The target was a YbaY family lipoprotein from Providencia.

Target sequence: MSYFTHTPAYNINGNIYSHSYDIPENSTITLSLTSIQQNENNAKSNLDYSFKTKSAGRSIAFTVALPEEFQSKRYTLGMSARIEKDGELIMMSNKLSPIPENMSEVVLLL

Starting minibinder sequence: SKEAERASEEVRKRLMNIVTDMNIEFNKRGLATKKVVKKIIKIVRKYNAYFFPEKGESIEEFERRAEEGYRKVLRELEELFRELLQ

Predicted starting complex, target first:
Amino acid sequence: MSYFTHTPAYNINGNIYSHSYDIPENSTITLSLTSIQQNENNAKSNLDYSFKTKSAGRSIAFTVALPEEFQSKRYTLGMSARIEKDGELIMMSNKLSPIPENMSEVVLLL
Amino acid sequence: SKEAERASEEVRKRLMNIVTDMNIEFNKRGLATKKVVKKIIKIVRKYNAYFFPEKGESIEEFERRAEEGYRKVLRELEELFRELLQ
Repeated sequence: MSYFTHTPAYNINGNIYSHSYDIPENSTITLSLTSIQQNENNAKSNLDYSFKTKSAGRSIAFTVALPEEFQSKRYTLGMSARIEKDGELIMMSNKLSPIPENMSEVVLLL
Repeated sequence: SKEAERASEEVRKRLMNIVTDMNIEFNKRGLATKKVVKKIIKIVRKYNAYFFPEKGESIEEFERRAEEGYRKVLRELEELFRELLQ
């Protein structure tokens, strides 16, 4: 067993599912992490992660790093997704999906 | 040109931030149904041309026109919001 003293990287893991239509190839997927600081003025902050699809499909797994500053329990964390192709918005999740404490099995529905 | 493409990318990024913030507001009130999300996408796409430079348009002219685009999108999203709250 080995120990690392470096600052741990926490990851959010999940899947994007499209209910009705394939997510096209060569689309840009943007995941928006919304964090709301609960004990103050409910200050809100957004962080985006973007990547491109290589093939069309209904389900896409993702792993993105959670910045250390948002790892405090003072934040309520949610995530949403949108899909753009050729500079146009084509799909968007209808809910801000809560991120569970273990940051795994997040489900984003399009 | 590269400058025009970068300006368009920045303008479209700002547009997506506006749309994301509005979608969150719909969601907070339980109004973000799949039907409503389709309407949001329709509104955004209706004004898509405002967020791409036109032939012969300077970057400054484009950015001014993009500001008009943001206002139009926001106005229609606000109208949708008010309609759903009735």

All structures and binding effects described here were predicted by computation, not measured in a laboratory.

The first design changed Lys28 to Leu in the binder's first helix, a mutation computed to be essentially neutral. The lysine had made no steady contact, whereas the leucine packed against target Lys44. Nearby, binder Asn27 exchanged a backbone hydrogen-bond partner on the target, Asn94, for Leu96. These changes brought no net benefit, and the starting design remained the parent sequence.

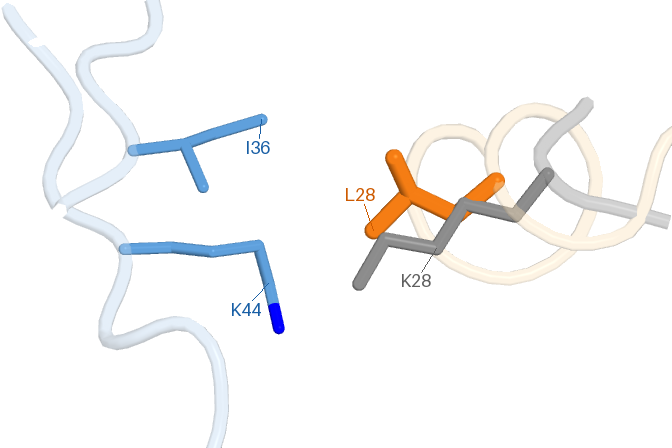
Lys28 to Leu near target Ile36 and Lys44, with the old side chain in gray, the new one in orange and target residues in blue. Here and below, any dashes link polar atoms that lie close in one sampled model; the text counts only contacts that most of the models share.

Mutating Arg45 to Asp in the binder's second helix was computed to be strongly unfavorable. The arginine had formed a salt bridge with target Glu88, and with aspartate no reliable binding arrangement was found. Replacing an attractive pair with like charges probably explained the loss. Arg45 was retained.

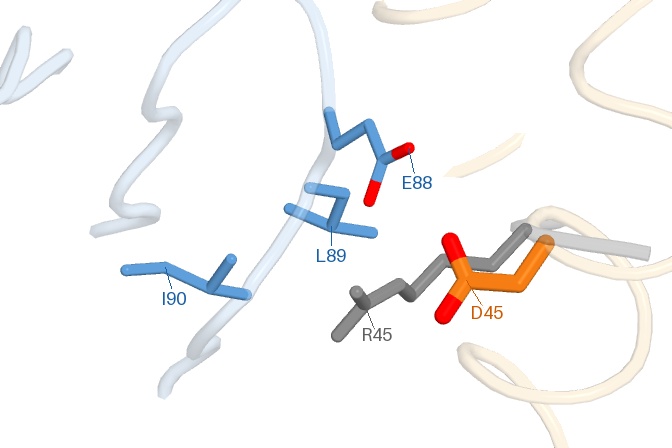
Arg45 to Asp, overlaid on the parent's pose, with target Glu88, Leu89 and Ile90.

The next mutation, Asn23 to His in the first helix, was computed to be favorable. The asparagine had packed on target Met92 and hydrogen-bonded to the backbone of Ser93. Histidine kept these interactions and also bonded to the backbone of Asn94, while binder Asn27 and Ala32 lost their bonds to that residue and Asn27 engaged target Leu96. With its polar nitrogens and flat face, the imidazole ring appeared well suited to exposed backbone beside a nonpolar side chain. This design became the parent sequence.

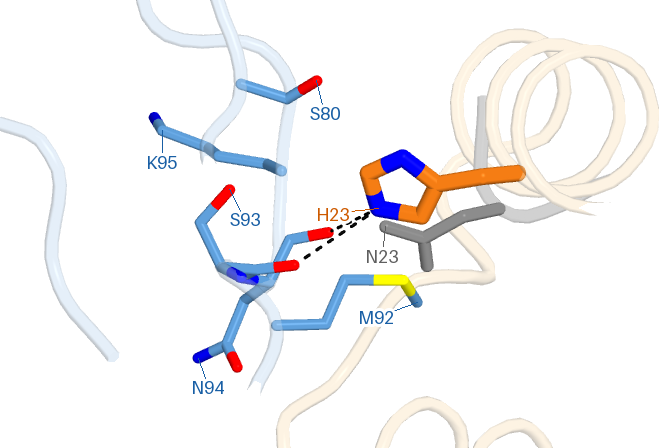
Asn23 to His with target Ser80 and Met92 through Lys95.

Changing Thr33 to Asn, in the loop after the binder's first helix, was computed to be favorable. Both residues only grazed target Asn94, so direct contacts did not explain the gain. Elsewhere, binder His23 began to pack on target Lys95, and binder Arg45 lost some packing on Glu88. An effect on loop shape was possible, since asparagine readily adopts turn conformations. Asn33 joined His23 in the parent sequence.

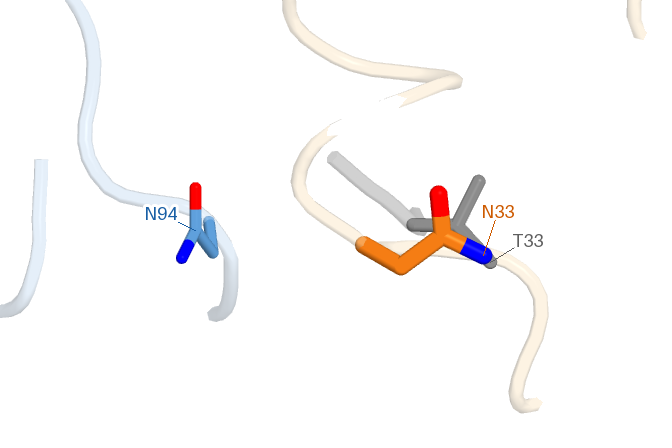
Thr33 to Asn beside target Asn94.

In the same loop, Ala32 to Gln was computed to be unfavorable and was discarded. Like the alanine, the glutamine made only glancing contact with target Asn94 and Lys95. Binder Lys34 even gained a hydrogen bond to target His19, so the contacts offered no clear cause. The loop may have accommodated a larger side chain poorly.

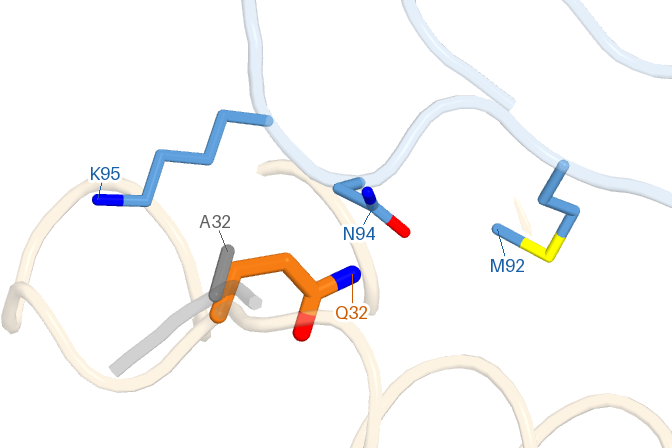
Ala32 to Gln with target Met92, Asn94 and Lys95.

Phe52 to Met, in the loop after the binder's second helix, made little computed difference. The aromatic ring had rested on target Gly87, which the flexible methionine scarcely reached. That packing therefore seemed to contribute little. The parent sequence was unchanged.

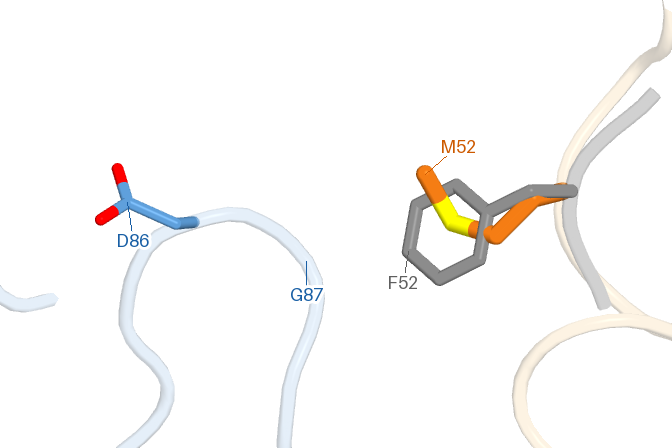
Phe52 to Met beside target Asp86 and Gly87.

A design carrying Val37 to Asp in the second helix was computed to be highly unfavorable. The valine had packed against target Met92 and Asn94, but the mutant could not be placed on the target with confidence. A carboxylate pressed against methionine would give up water without gaining a charged partner, a likely reason for the result. Valine stayed.

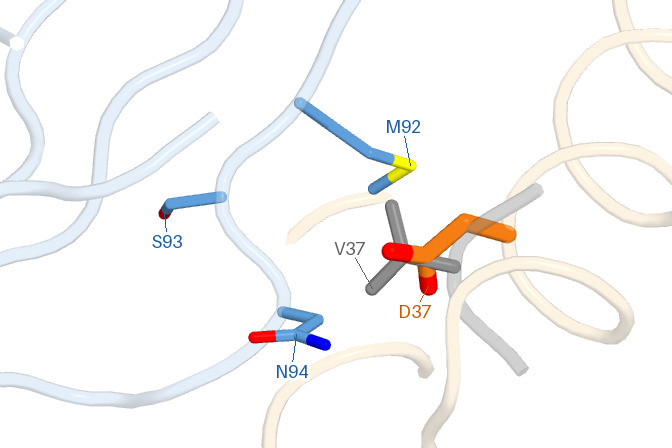
Val37 to Asp with target Met92, Ser93 and Asn94.

The charge reversal Lys34 to Glu, at the start of the second helix, was computed to be about neutral and was not adopted. The lysine had hydrogen-bonded to target Ser20 and packed on Asn94. The glutamate instead bonded to target His19, suggesting that this polar patch could offer a partner to either charge.

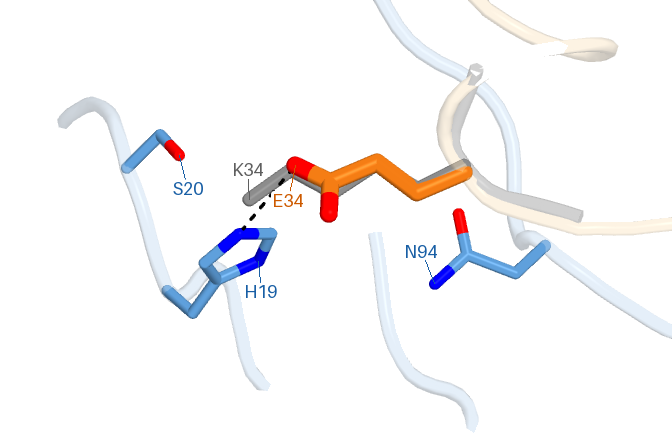
Lys34 to Glu with target His19, Ser20 and Asn94.

Further along that helix, Ile41 to Arg was computed to be strongly unfavorable. The isoleucine had packed across target Leu89, Ile90, Met91 and Met92. Arginine still touched the methionines and hydrogen-bonded to the Ile90 backbone, but it no longer packed on Leu89 or Ile90. Binder Val44 also lost contact with Leu89, and binder Lys34 lost its bond to Ser20. The new hydrogen bond apparently could not repay the cost of putting a charge on this hydrophobic strand, and Ile41 was kept.

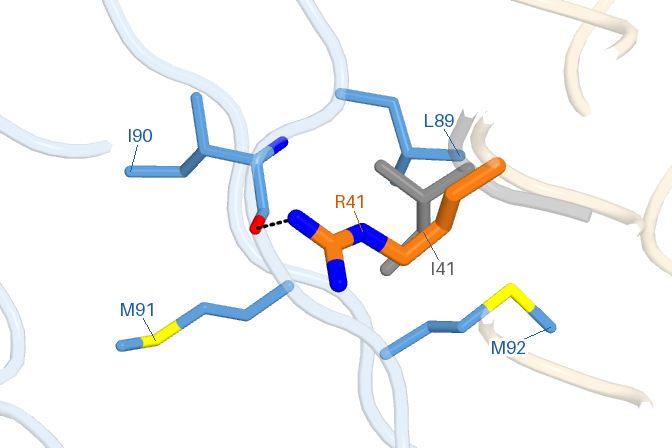
Ile41 to Arg against target Leu89 through Met92.

For Asn27 to Ser in the first helix, the computed effect was negligible. The asparagine had packed on target Lys95 and Leu96 and hydrogen-bonded to the Leu96 backbone. The shorter serine lost Lys95 but preserved the interactions with Leu96, and binder Asn33 gained a backbone hydrogen bond with target Asn94. A small hydroxyl side chain seemed sufficient, although it did not displace the parent sequence.

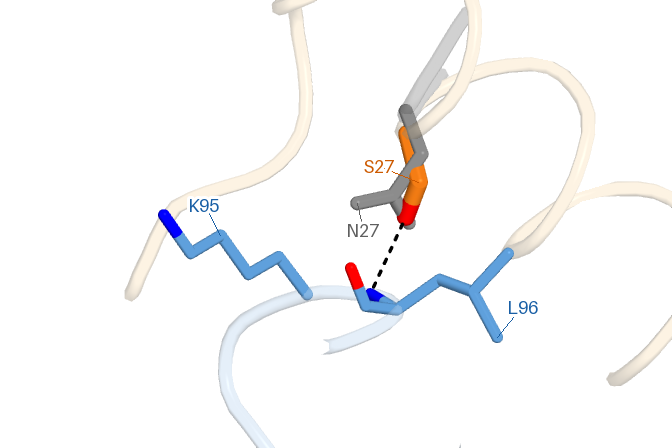
Asn27 to Ser with target Lys95 and Leu96.

Another design changed Phe52 to Gln and was computed to be neither favorable nor unfavorable. In place of the ring's packing on target Gly87, the glutamine formed a hydrogen bond to that residue's backbone. This binder loop position appeared to accept polar and nonpolar groups alike. Phenylalanine remained in the parent sequence.

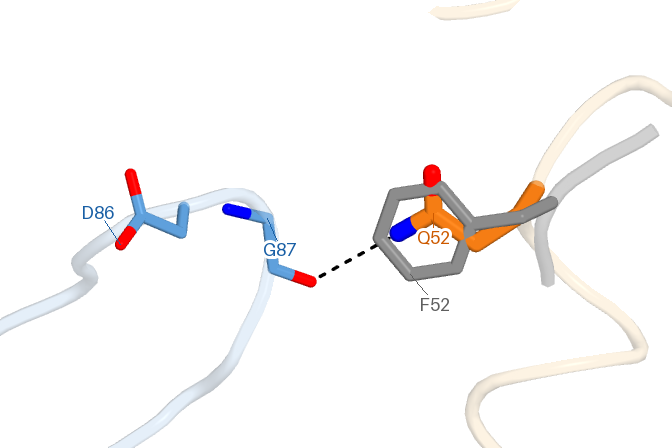
Phe52 to Gln beside target Asp86 and Gly87.

Replacing the binder's histidine, His23 to Gln, was computed to be unfavorable. Glutamine kept the packing on target Met92 and the hydrogen bond to the Ser93 backbone, but lost the bond to Asn94 and the packing on Lys95. Its contacts thus matched those of the original asparagine. Both amides fell short of histidine, which suggested that the ring's shape and its reach to Asn94 mattered. His23 was retained.

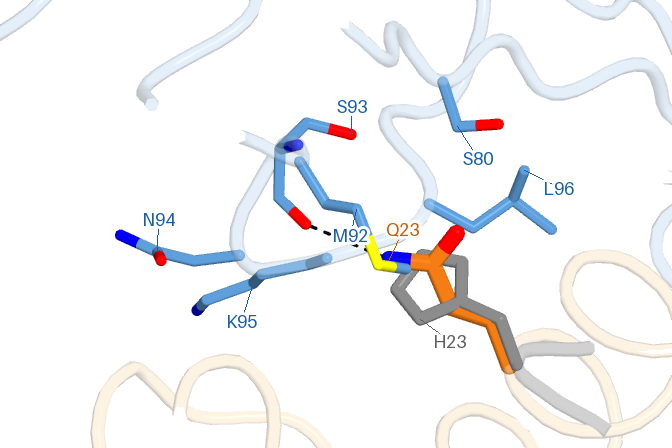
His23 to Gln with target Ser80 and Met92 through Leu96.

The conservative mutation Lys28 to Arg left the computed outcome essentially unchanged and was set aside. The binder's lysine had brushed target Asn42, and the arginine brushed target Glu40 without forming a salt bridge. As with leucine earlier, the position seemed too peripheral to matter much.

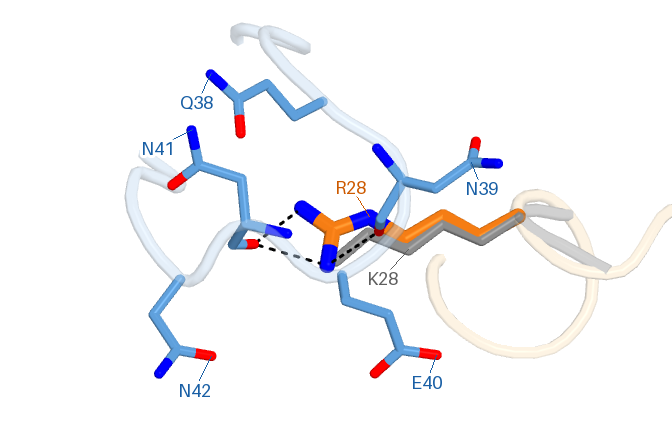
Lys28 to Arg near target Gln38 through Asn42.

Ala32 to Val in the binder's loop was computed to be unfavorable, and alanine stayed. Valine packed on target Asn94, which alanine had only skimmed, so the added contact did not account for the result. Because both a polar and a nonpolar enlargement had fared worse, a preference for a small residue was the simplest inference.

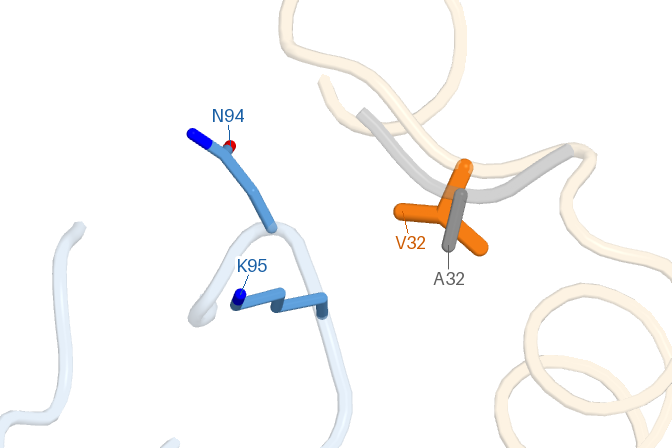
Ala32 to Val with target Asn94 and Lys95.

In the second helix, Arg45 to Glu was computed to be very unfavorable and was rejected. The salt bridge to target Glu88 was no longer possible, and no dependable model of the complex emerged. Glutamate is longer than aspartate yet fared similarly, pointing to charge as the likely problem. No uncharged residue was tried, so repulsion could not be separated from loss of the salt bridge.

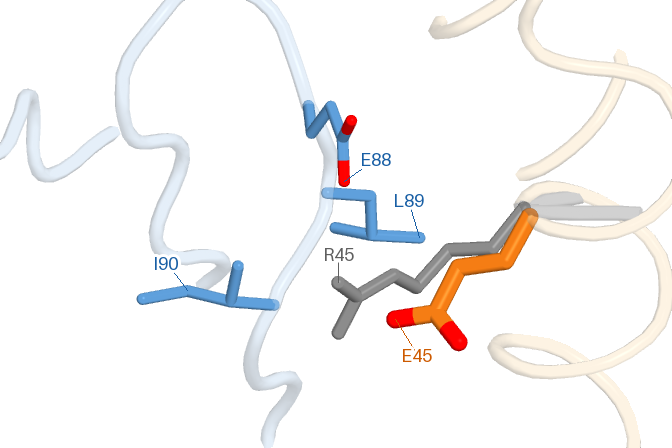
Arg45 to Glu, overlaid on the parent's pose, with target Glu88, Leu89 and Ile90.

A design with Asn27 to Thr was computed to be on a par with the parent sequence, which was kept. Like serine, threonine gave up target Lys95 while packing on Leu96 and hydrogen-bonding to its backbone. Binder Asn33 again formed a backbone bond with target Asn94, perhaps offsetting the lost contact.

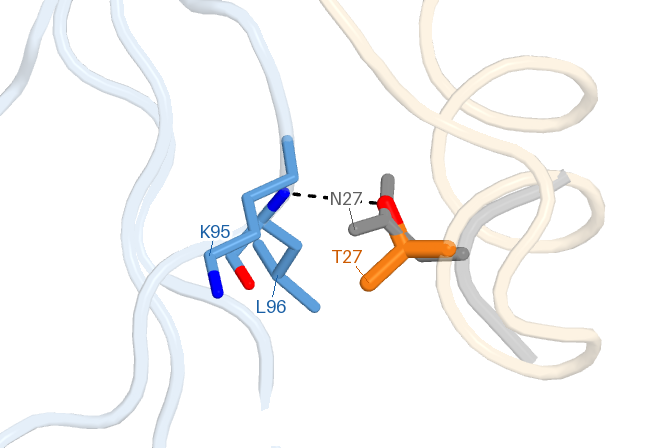
Asn27 to Thr with target Lys95 and Leu96.

At the same binder position, Asn27 to Gly was computed to be strongly unfavorable. Without a side chain, the residue lost its hold on target Lys95 and Leu96 and made no steady contact. Some contact with Leu96 appeared necessary, although glycine's flexibility may also have loosened the helix. The mutation was discarded.

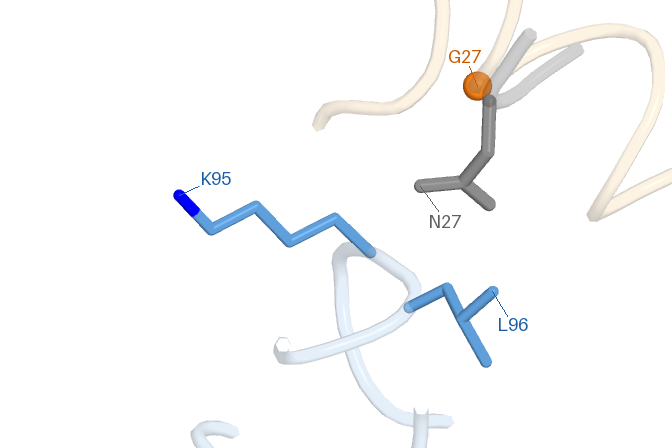
Asn27 to Gly with target Lys95 and Leu96.

Met16 to Gly, earlier in the first helix, had little computed effect. The methionine had packed on target Arg82, Glu84 and Leu89, whereas glycine lay only just within reach of Arg82. The contacts did not explain this tolerance, which showed that a well-packed side chain need not contribute much to predicted binding. The parent sequence kept methionine.

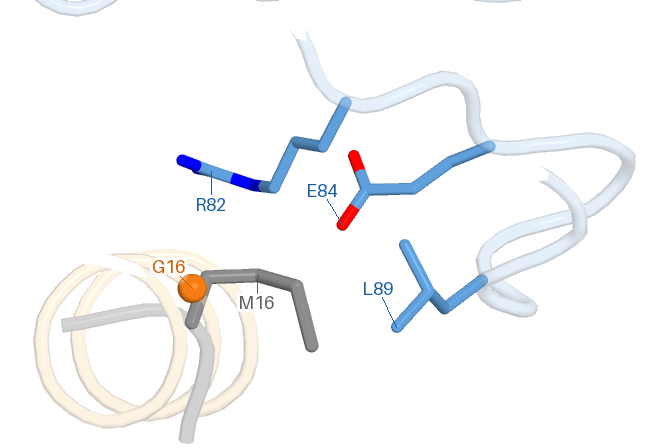
Met16 to Gly with target Arg82, Glu84 and Leu89.

The mutation Asn27 to Leu was computed to be roughly neutral and was not carried forward. Leucine could not make the hydrogen bond to the target's Leu96 backbone, but it packed on Asn94, Lys95 and Leu96. Binder Thr20 and His23 gained contacts with target Arg82, while His23 lost Lys95 and binder Ile24 lost target Thr34 and Lys44. Packing apparently could substitute for the hydrogen bond, since every tolerated residue here, polar or not, touched Leu96.

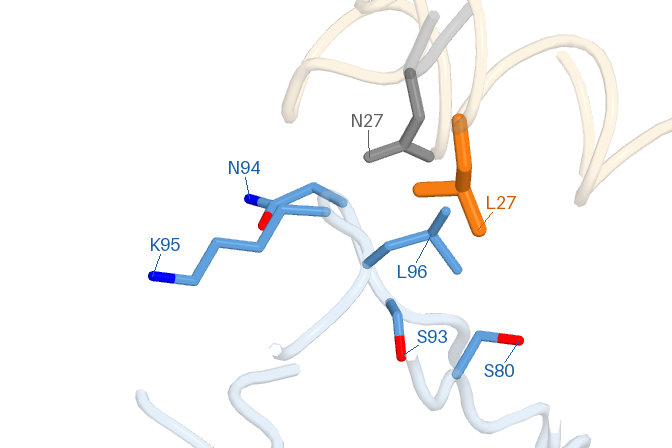
Asn27 to Leu with target Ser80 and Ser93 through Leu96.

The best design overall carried Asn23 to His and Thr33 to Asn. Together these mutations were computed to be favorable relative to the starting design, and the interface was predicted with confidence.

Final sequence: SKEAERASEEVRKRLMNIVTDMHIEFNKRGLANKKVVKKIIKIVRKYNAYFFPEKGESIEEFERRAEEGYRKVLRELEELFRELLQ

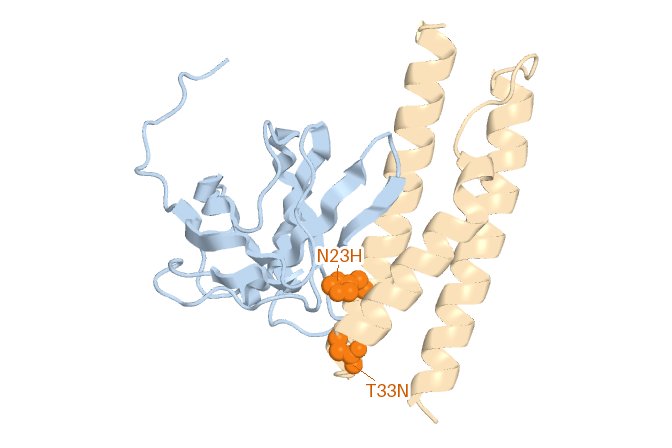
The final complex, with the target in pale blue, the binder in pale orange and the side chains that differ from the start as orange spheres.

The predictions favored a binder that followed the target from Glu88 to Leu96 and matched its chemistry along the way. Opposite target Glu88, they favored arginine at binder position 45 and strongly disfavored acidic residues. Over the largely hydrophobic stretch from target Leu89 to Met92, they favored nonpolar side chains, with binder Val37 and Ile41 sensitive to mutation and the untested Ile40 and Val44 packing alongside. Against the target's Ser93 and Asn94 backbone, histidine at binder position 23 was preferred to either amide. Binder position 27 needed a side chain able to reach target Leu96, whether polar or nonpolar.

In the loop between the binder's helices, the predictions favored alanine at position 32 and asparagine at 33, for reasons the contacts left unclear. Binder positions 16, 28, 34 and 52 tolerated the mutations tried but gained nothing from them. The changes to avoid, by these predictions, were a charge at 37 or 41, an acid at 45, glycine at 27, an amide in place of His23 and added bulk at 32.